Q: The target is the pyrroloquinoline quinone biosynthesis protein PqqD from Methylacidiphilum caldifontis.

Target sequence: MDVEMVNRVEIPDWICYERIDNEIIMVDPTTWQYYKLDNYGAVLWEKLVALKGDVKALKNWVFEHFEADPQQMGKDIDLFIQRLVENGILVKPEVEKNPSFQG

Starting nanobody, numbered sequentially: QVQLVETGGGLVQAGGSLRLSCATSGFTLSEYTTGWYRQAPGKERELVASIGLLGIKEYADSVKGRFTISRDNAKNTISLEMNSLKPDDTAVYYCNISDGVFGDVVNWGQGTQVTVSS

Co-folded model of the target and the binder:
């Protein structure tokens, strides 16, 4: 699985979410699509929100607080980010437009 | 093709211990949330313990301090060590895997019976 590494993402203001027990339920109000993050995704989501989309800081926090293989944990986080971007829950910054766009 | 096979169930006296094992194949175990659920007669299937991305573990309140879930990604196995068993722990125990991000169940094992006698 080819997962692109990103250092930062944007969290759209319009995503509605609420923690219910150990899970987070999310709704995209434009499509009425529902998403559920289990305990593990809920932890990553809440920390990412607290870090304001700083994926590098999220990885550093995870590496400091969990005893699993750092390389595997990095892949886990990259997969998490990619899946949320693919579903429109997170937005990548305009990296490809910076090299192609003039100021 | 994802396959899950549970072993280790059986009959045990209250206060005893059992270790369940779930052999997995056909996928990269670390990319999924995996866990143990149980279903007693007349009750709905309930989460017992899970372990997912980052190795984070979750336990039902009724088993905290008595059960321990572990995962060995190199051997593709998930284990549940059950101590201080009670008659209320009697159930069919199922191993499962779910999407590690959104939690949708991908597959279940066939189940293994655990019976705790008083």
């Amino acid at each position: 699985m080819d997962v692109e590494m990103v250092n930062r993402v944007e969290i759209p203001d319009w995503i509605c979410y609420e923690r219910i027990d150990n899970e987070i339920i999310m709704v995209d109000p434009t499509t009425w699509q529902y998403y559920k993050l289990d305990n593990y995704g809920a932890v990553l989501w809440e920390k990412l929100v607290a870090l304001k989309g700083d994926v590098k800081a999220l990885k550093n926090w995870v590496f400091e607080h969990f005893e699993a293989d750092p390389q595997q944990m990095g892949k886990d986080i990259d997969l998490f980010i990619q899946r949320l971007v693919e579903n429109g829950i997170l937005v990548k910054p305009e990296v490809e437009k910076n090299p192609s766009f003039q100021g | 093709q994802v396959q899950l096979v549970e072993t280790g169930g059986g009959l045990v006296q209250a206060g005893g211990s059992l270790r369940l094992s779930c052999a997995t194949s056909g996928f990269t175990l670390s990319e999924y949330t995996t866990g143990w659920y149980r279903q007693a007669p007349g009750k709905e299937r309930e989460l017992v313990a899970s372990i997912g991305l980052l190795g984070i573990k979750e336990y039902a309140d009724s088993v905290k301090g008595r059960f321990t879930i572990s995962r060995d990604n190199a051997k593709n196995t998930i284990s549940l060590e059950m101590n201080s068993l009670k008659p209320d722990d009697t159930a069919v125990y199922y191993c499962n895997i779910s999407d590690g991000v959104f939690g949708d169940v991908v597959n279940w094992g066939q189940g293994t019976q655990v019976t705790v006698s008083s």

A: All structures and binding effects discussed here are computed by a model, not measured.

Q: What does Val101Ile do in the nanobody's CDR3?

A: It is predicted to be tolerated, with no real gain, so the parent sequence stays. Valine packs against the target's helical Phe80 and Arg83. Isoleucine keeps that branched, nonpolar character, which may explain the tie, but its modelled pose is too uncertain to assign contacts.

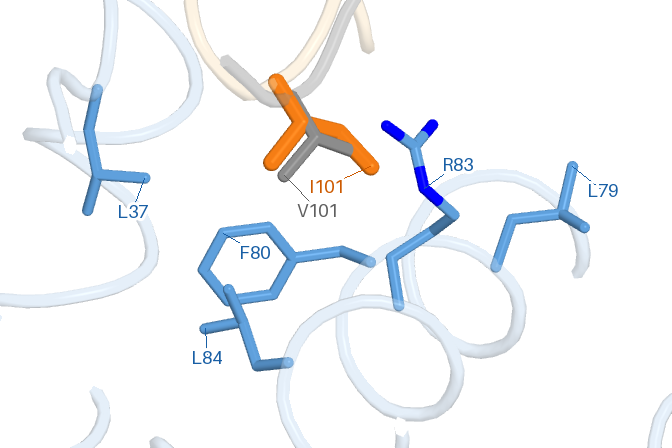
Val101Ile near target Leu79, Phe80 and Arg83, with the old side chain gray, the new one orange and target residues blue, as in all close-ups. Each close-up shows one of several predicted models, with close polar atoms joined by dashes; the text goes by what most predictions agree on, which may be fewer bonds.

Q: How does Ile56Leu in CDR2 fare?

A: It ranks level with the parent sequence and is not kept. Both residues pack against target Tyr40 and Phe66 and make a backbone hydrogen bond to Tyr40. This aromatic patch seems to accept either shape of an equally large hydrophobic side chain.

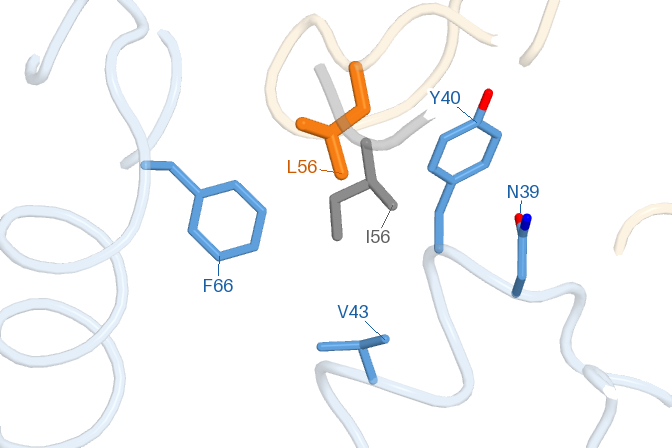
Ile56Leu with target Tyr40 and Phe66.

Q: And Glu58Thr, also in CDR2?

A: Predicted binding is essentially unchanged, and glutamate stays. It only grazes target Asn22, Asn39 and Tyr40, while threonine grazes the last two. With so little contact at this stage, losing the charge and length apparently costs little.

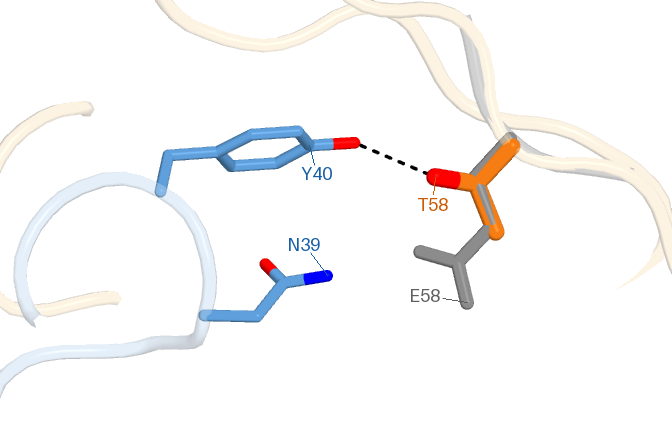
Glu58Thr with target Asn39 and Tyr40, the old binder laid onto the new pose.

Q: What about Ser98Arg in CDR3?

A: This variant outperforms the parent sequence in silico and replaces it. Serine has no lasting contact with the target, whereas arginine just reaches target Asp38 and Tyr40. A positive charge near Asp38 could help, but such faint contacts do not establish the cause.

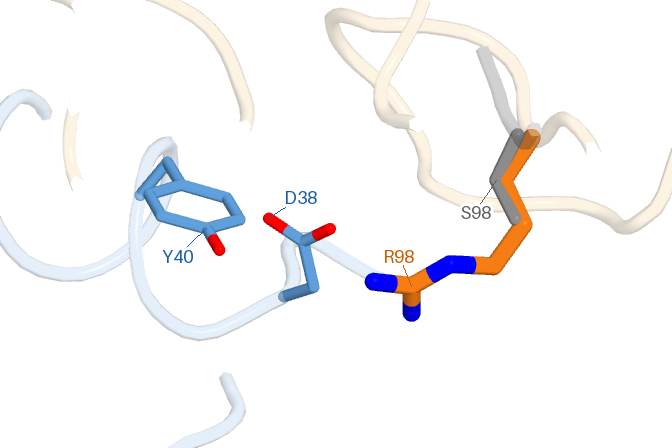
Ser98Arg with target Asp38 and Tyr40.

Q: What follows from Ser50Val in CDR2?

A: The edit is predicted to be neutral and is not carried forward. Serine's hydrogen bond to target Tyr40 disappears, and valine makes no consistent contact in its place. Meanwhile binder Leu53 gains packing against target Leu44. Either the changes offset each other or the hydrogen bond contributes little.

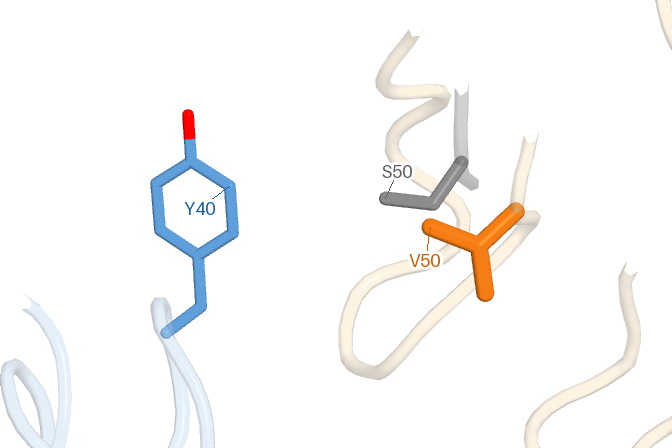
Ser50Val with target Tyr40.

Q: How does Gly52Val, in the same loop, compare?

A: It is predicted to strengthen binding greatly, and it joins Arg98 in the parent sequence. Glycine hardly meets target Tyr40, but valine packs against it. Neighbouring binder Leu53 also gains contacts with target Tyr40 and Leu44. Valine probably fills a space beside the aromatic ring, and it may steady the loop against this helix.

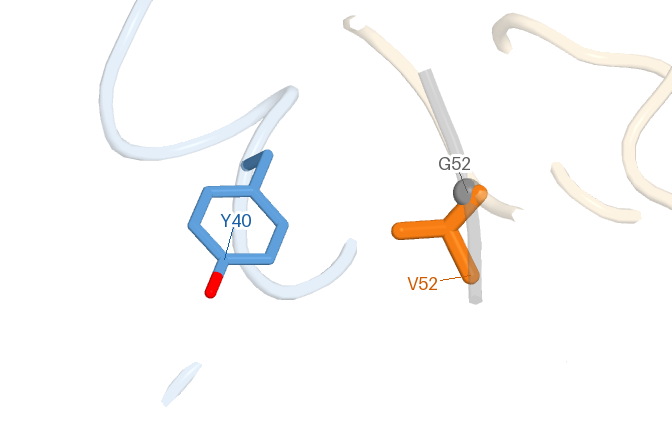
Gly52Val with target Tyr40.

Q: What is the effect of Asp99Tyr in CDR3?

A: The variant ranks far lower, so aspartate remains. Aspartate forms a salt bridge with target Arg83, which a neutral tyrosine cannot reproduce. Losing that charge pair is a plausible cause, although the variant has no reliable pose to show what the ring does.

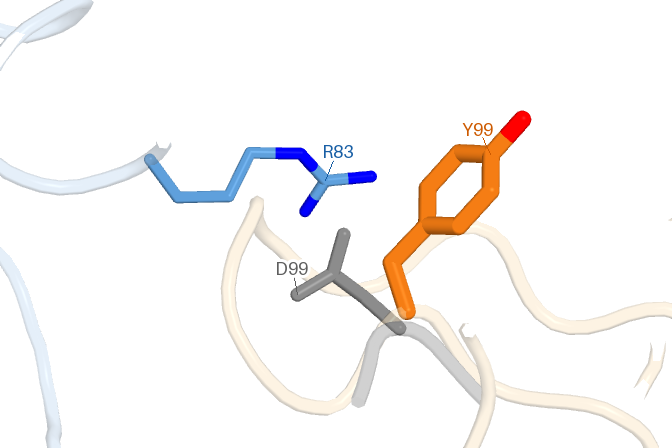
Asp99Tyr with target Arg83, the variant laid onto the earlier design's pose.

Q: How does Glu58Phe turn out?

A: It is predicted to be very damaging and is dropped. In the present parent sequence, glutamate hydrogen bonds to target Asn39. Phenylalanine replaces that bond with packing on target Asn39 and Tyr40, while binder Leu53 loses its contact with Tyr40. The ring may disturb the fit around that tyrosine. Threonine's earlier tie came before the hydrogen bond appeared, so it does not tell us how much the bond matters.

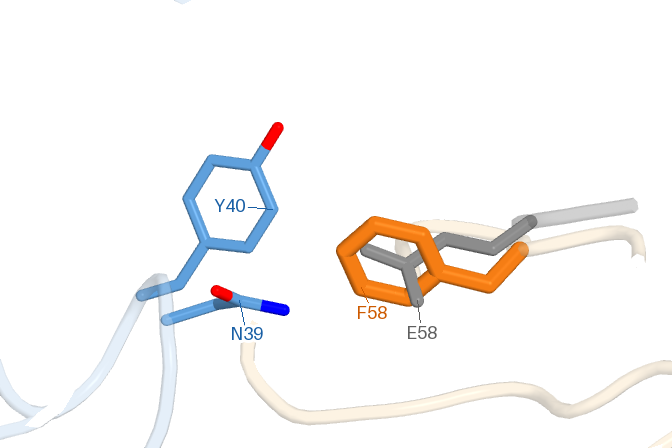
Glu58Phe with target Asn39 and Tyr40.

Q: What happens with Leu54Met in CDR2?

A: It underperforms by a wide margin in silico, and leucine stays. Leucine packs against target Val62, Phe66 and Met73, with a backbone hydrogen bond to Asp76. Methionine keeps all of these and also reaches target Tyr40, Leu44 and Ile77, so the contacts do not explain the drop. Leucine's compact, branched shape may suit this hydrophobic pocket better than a longer, flexible chain.

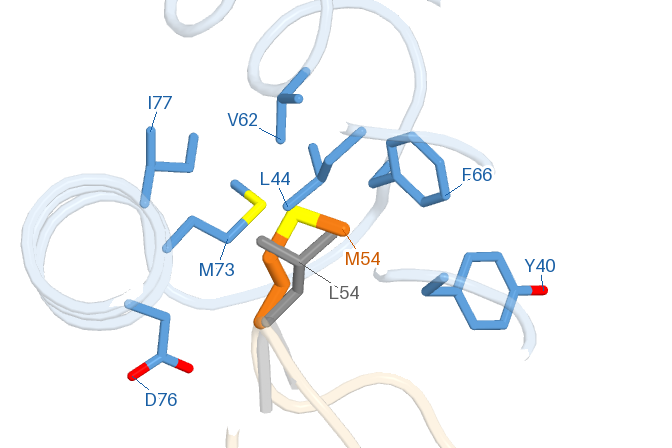
Leu54Met with target Tyr40, Leu44, Val62, Phe66, Met73, Asp76 and Ile77.

Q: And Leu54Tyr?

A: Tyrosine is predicted to weaken binding sharply and is not adopted. No dependable pose emerges to compare with leucine's packing on target Val62, Phe66 and Met73. A rigid ring with a polar hydroxyl may be hard to accommodate among those nonpolar side chains.

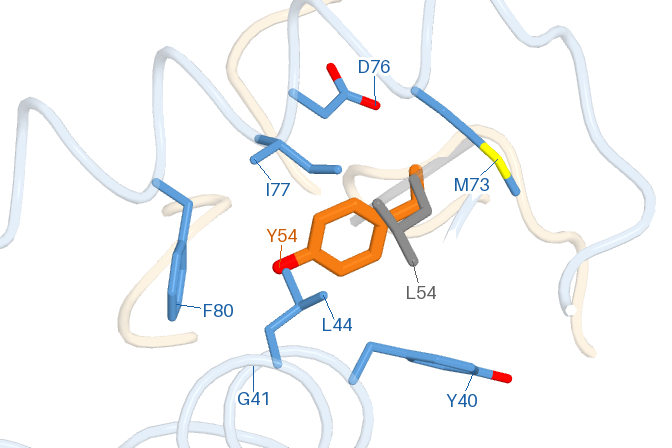
Leu54Tyr with target Tyr40, Leu44, Met73, Asp76 and Ile77.

Q: What about Leu54Trp?

A: It too ranks far below the parent sequence, which is unchanged. Its placement is uncertain, so a clash from the bulky ring can only be inferred. Together, the methionine, tyrosine and tryptophan variants suggest that this pocket selects for leucine's size and shape, beyond hydrophobicity alone.

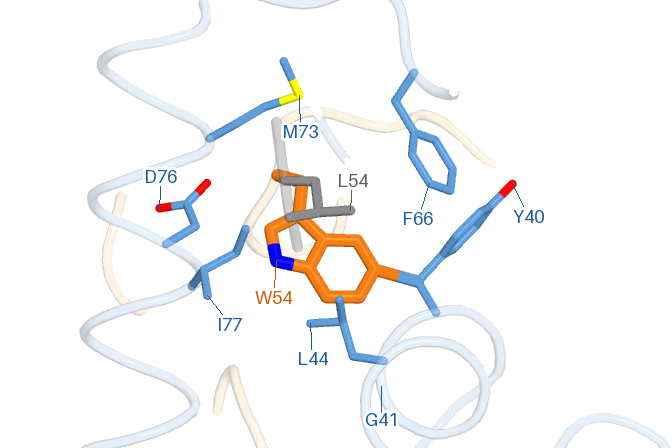
Leu54Trp with target Tyr40, Leu44, Phe66, Met73 and Ile77.

Q: Back in CDR3, what does Val101Glu do?

A: A large loss of binding is predicted, so valine is retained. In this parent sequence it packs against target Leu79, Phe80 and Arg83. Glutamate might seem a partner for the arginine, but it would also put a charge beside two hydrophobic residues. Its pose is unresolved, though the earlier tolerance of isoleucine supports a preference for nonpolar side chains.

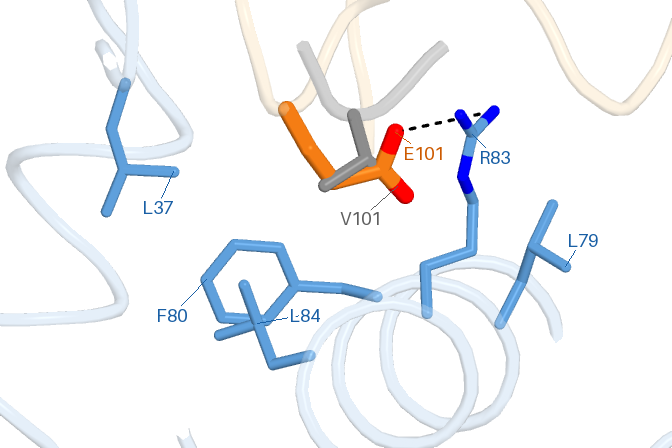
Val101Glu with target Leu79, Phe80 and Arg83.

Q: How does Arg98Pro fare?

A: Proline underperforms heavily in silico and is discarded. Arginine has no persistent target contact in the current parent sequence, and the variant gives no trustworthy pose, so contacts offer no explanation. Proline removes the charge and restricts the backbone, which could distort the stretch leading to binder Asp99, Val101 and Phe102.

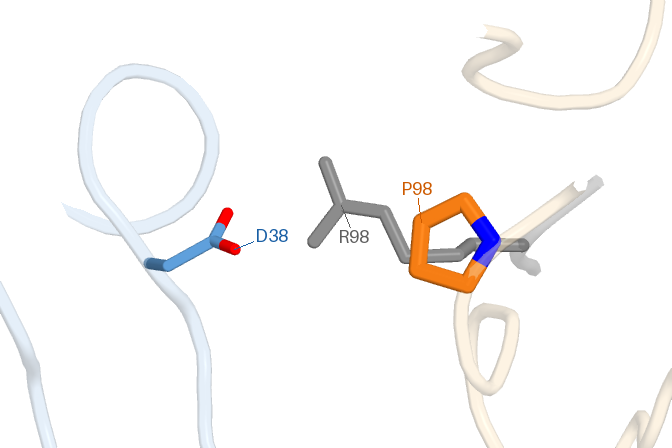
Arg98Pro with target Asp38, the variant laid onto the earlier design's pose.

Q: And Arg98Tyr?

A: It ranks lower, though less severely than proline, and arginine stays. Neither arginine nor tyrosine holds a contact with the target. Elsewhere, binder Glu58 gains a hydrogen bond to target Tyr40, and binder Val101 loses its packing on target Leu79. Arginine's advantage over serine, proline and tyrosine may be indirect, through charge or loop shape.

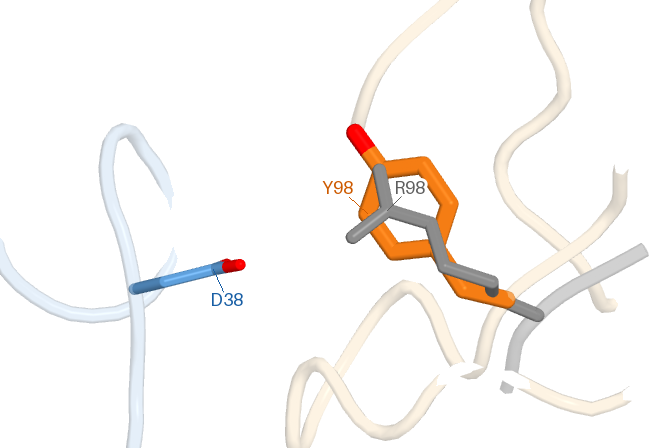
Arg98Tyr with target Asp38.

Q: What comes of Leu53Val in CDR2?

A: The edit is predicted to be highly damaging, leaving leucine in place. Leucine packs against target Tyr40, Leu44 and Asp76, spanning two helices. Valine is shorter and branches closer to the backbone, so it may fail to bridge them, but its pose is too doubtful to confirm that.

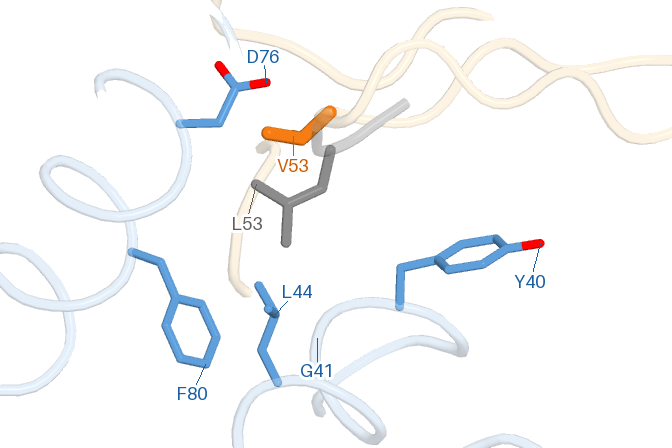
Leu53Val with target Tyr40, Leu44 and Asp76.

Q: How does Ile56Thr compare?

A: It ranks much lower and is set aside. Isoleucine packs against both target Tyr40 and Phe66, whereas the smaller, polar threonine keeps only Tyr40. Since leucine kept both contacts and was tolerated earlier, this position probably needs enough nonpolar bulk to cover the two rings.

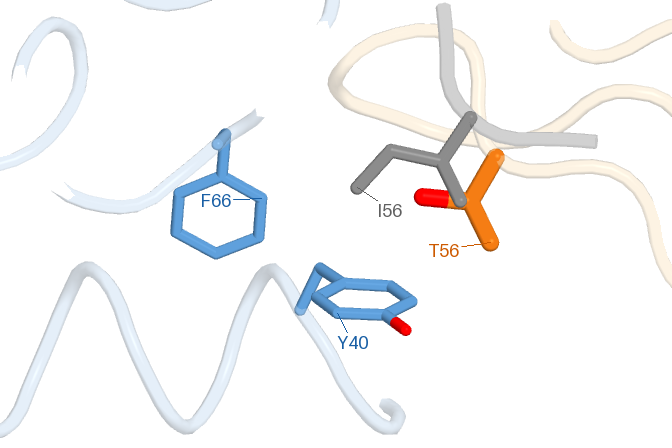
Ile56Thr with target Tyr40 and Phe66.

Q: What does Gly100Leu do in CDR3?

A: It is predicted to be advantageous and enters the parent sequence. Glycine makes no stable target contact, while leucine packs against target Asp76 and Leu79. Binder Val101 gives up its own contact with Leu79, but the new side chain's coverage of this helix apparently more than compensates.

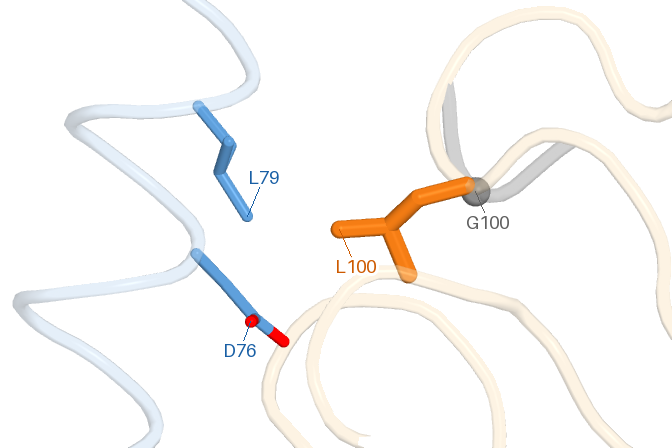
Gly100Leu with target Asp76 and Leu79.

Q: Which design ranks highest overall?

A: The one combining Gly52Val, Ser98Arg and Gly100Leu. It far outperforms the starting nanobody in silico, and its interface is modelled with confidence.

Final sequence: QVQLVETGGGLVQAGGSLRLSCATSGFTLSEYTTGWYRQAPGKERELVASIVLLGIKEYADSVKGRFTISRDNAKNTISLEMNSLKPDDTAVYYCNIRDLVFGDVVNWGQGTQVTVSS

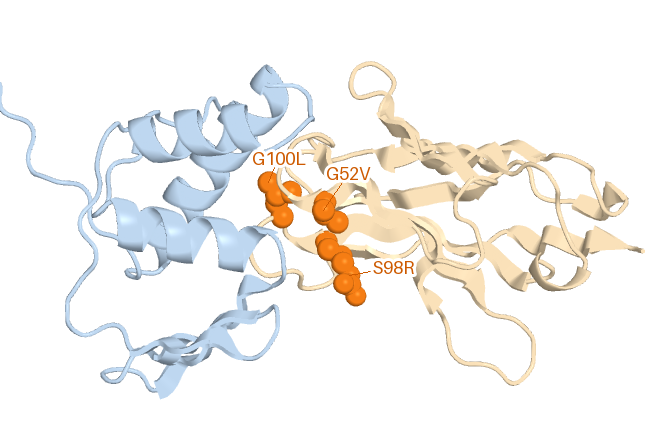
The whole final complex, with the target pale blue, the binder pale orange and the side chains that differ from the start as orange spheres.

Q: What does this target want from a binder?

A: The predictions favor closely fitted hydrophobic side chains against its helices, with polar partners alongside. In CDR2, that means valine at 52 against target Tyr40, and leucine at 53 across target Tyr40, Leu44 and Asp76. Leucine at 54 occupies the pocket formed by target Leu44, Val62, Phe66, Met73 and Ile77, while the backbone of binder residues 54 and 55 hydrogen bonds to target Asp76. Position 56 suits isoleucine or leucine against target Tyr40 and Phe66, and binder Glu58 pairs with target Asn39.

In CDR3, they favor arginine at 98, for uncertain reasons, and aspartate at 99 opposite target Arg83. Leucine at 100 covers target Asp76 and Leu79, and a branched nonpolar residue at 101 meets target Phe80 and Arg83. Binder Phe102 packs against target Tyr35, Leu37, Leu84, Asn87 and Ile89. In CDR1, Ser30 hydrogen bonds to target Gln72 and Lys75, and Glu31 rests on target Leu79. No variant tests those three binder positions.

The predictions argue against longer or aromatic side chains at binder position 54, smaller ones at 53 or 56, a negative charge at 101, proline at 98, and aromatic replacements at 58, 98 or 99. The largest computed gain comes from giving a glycine beside the target a modest hydrophobic side chain, whereas enlarging an already well-packed residue brings no predicted benefit.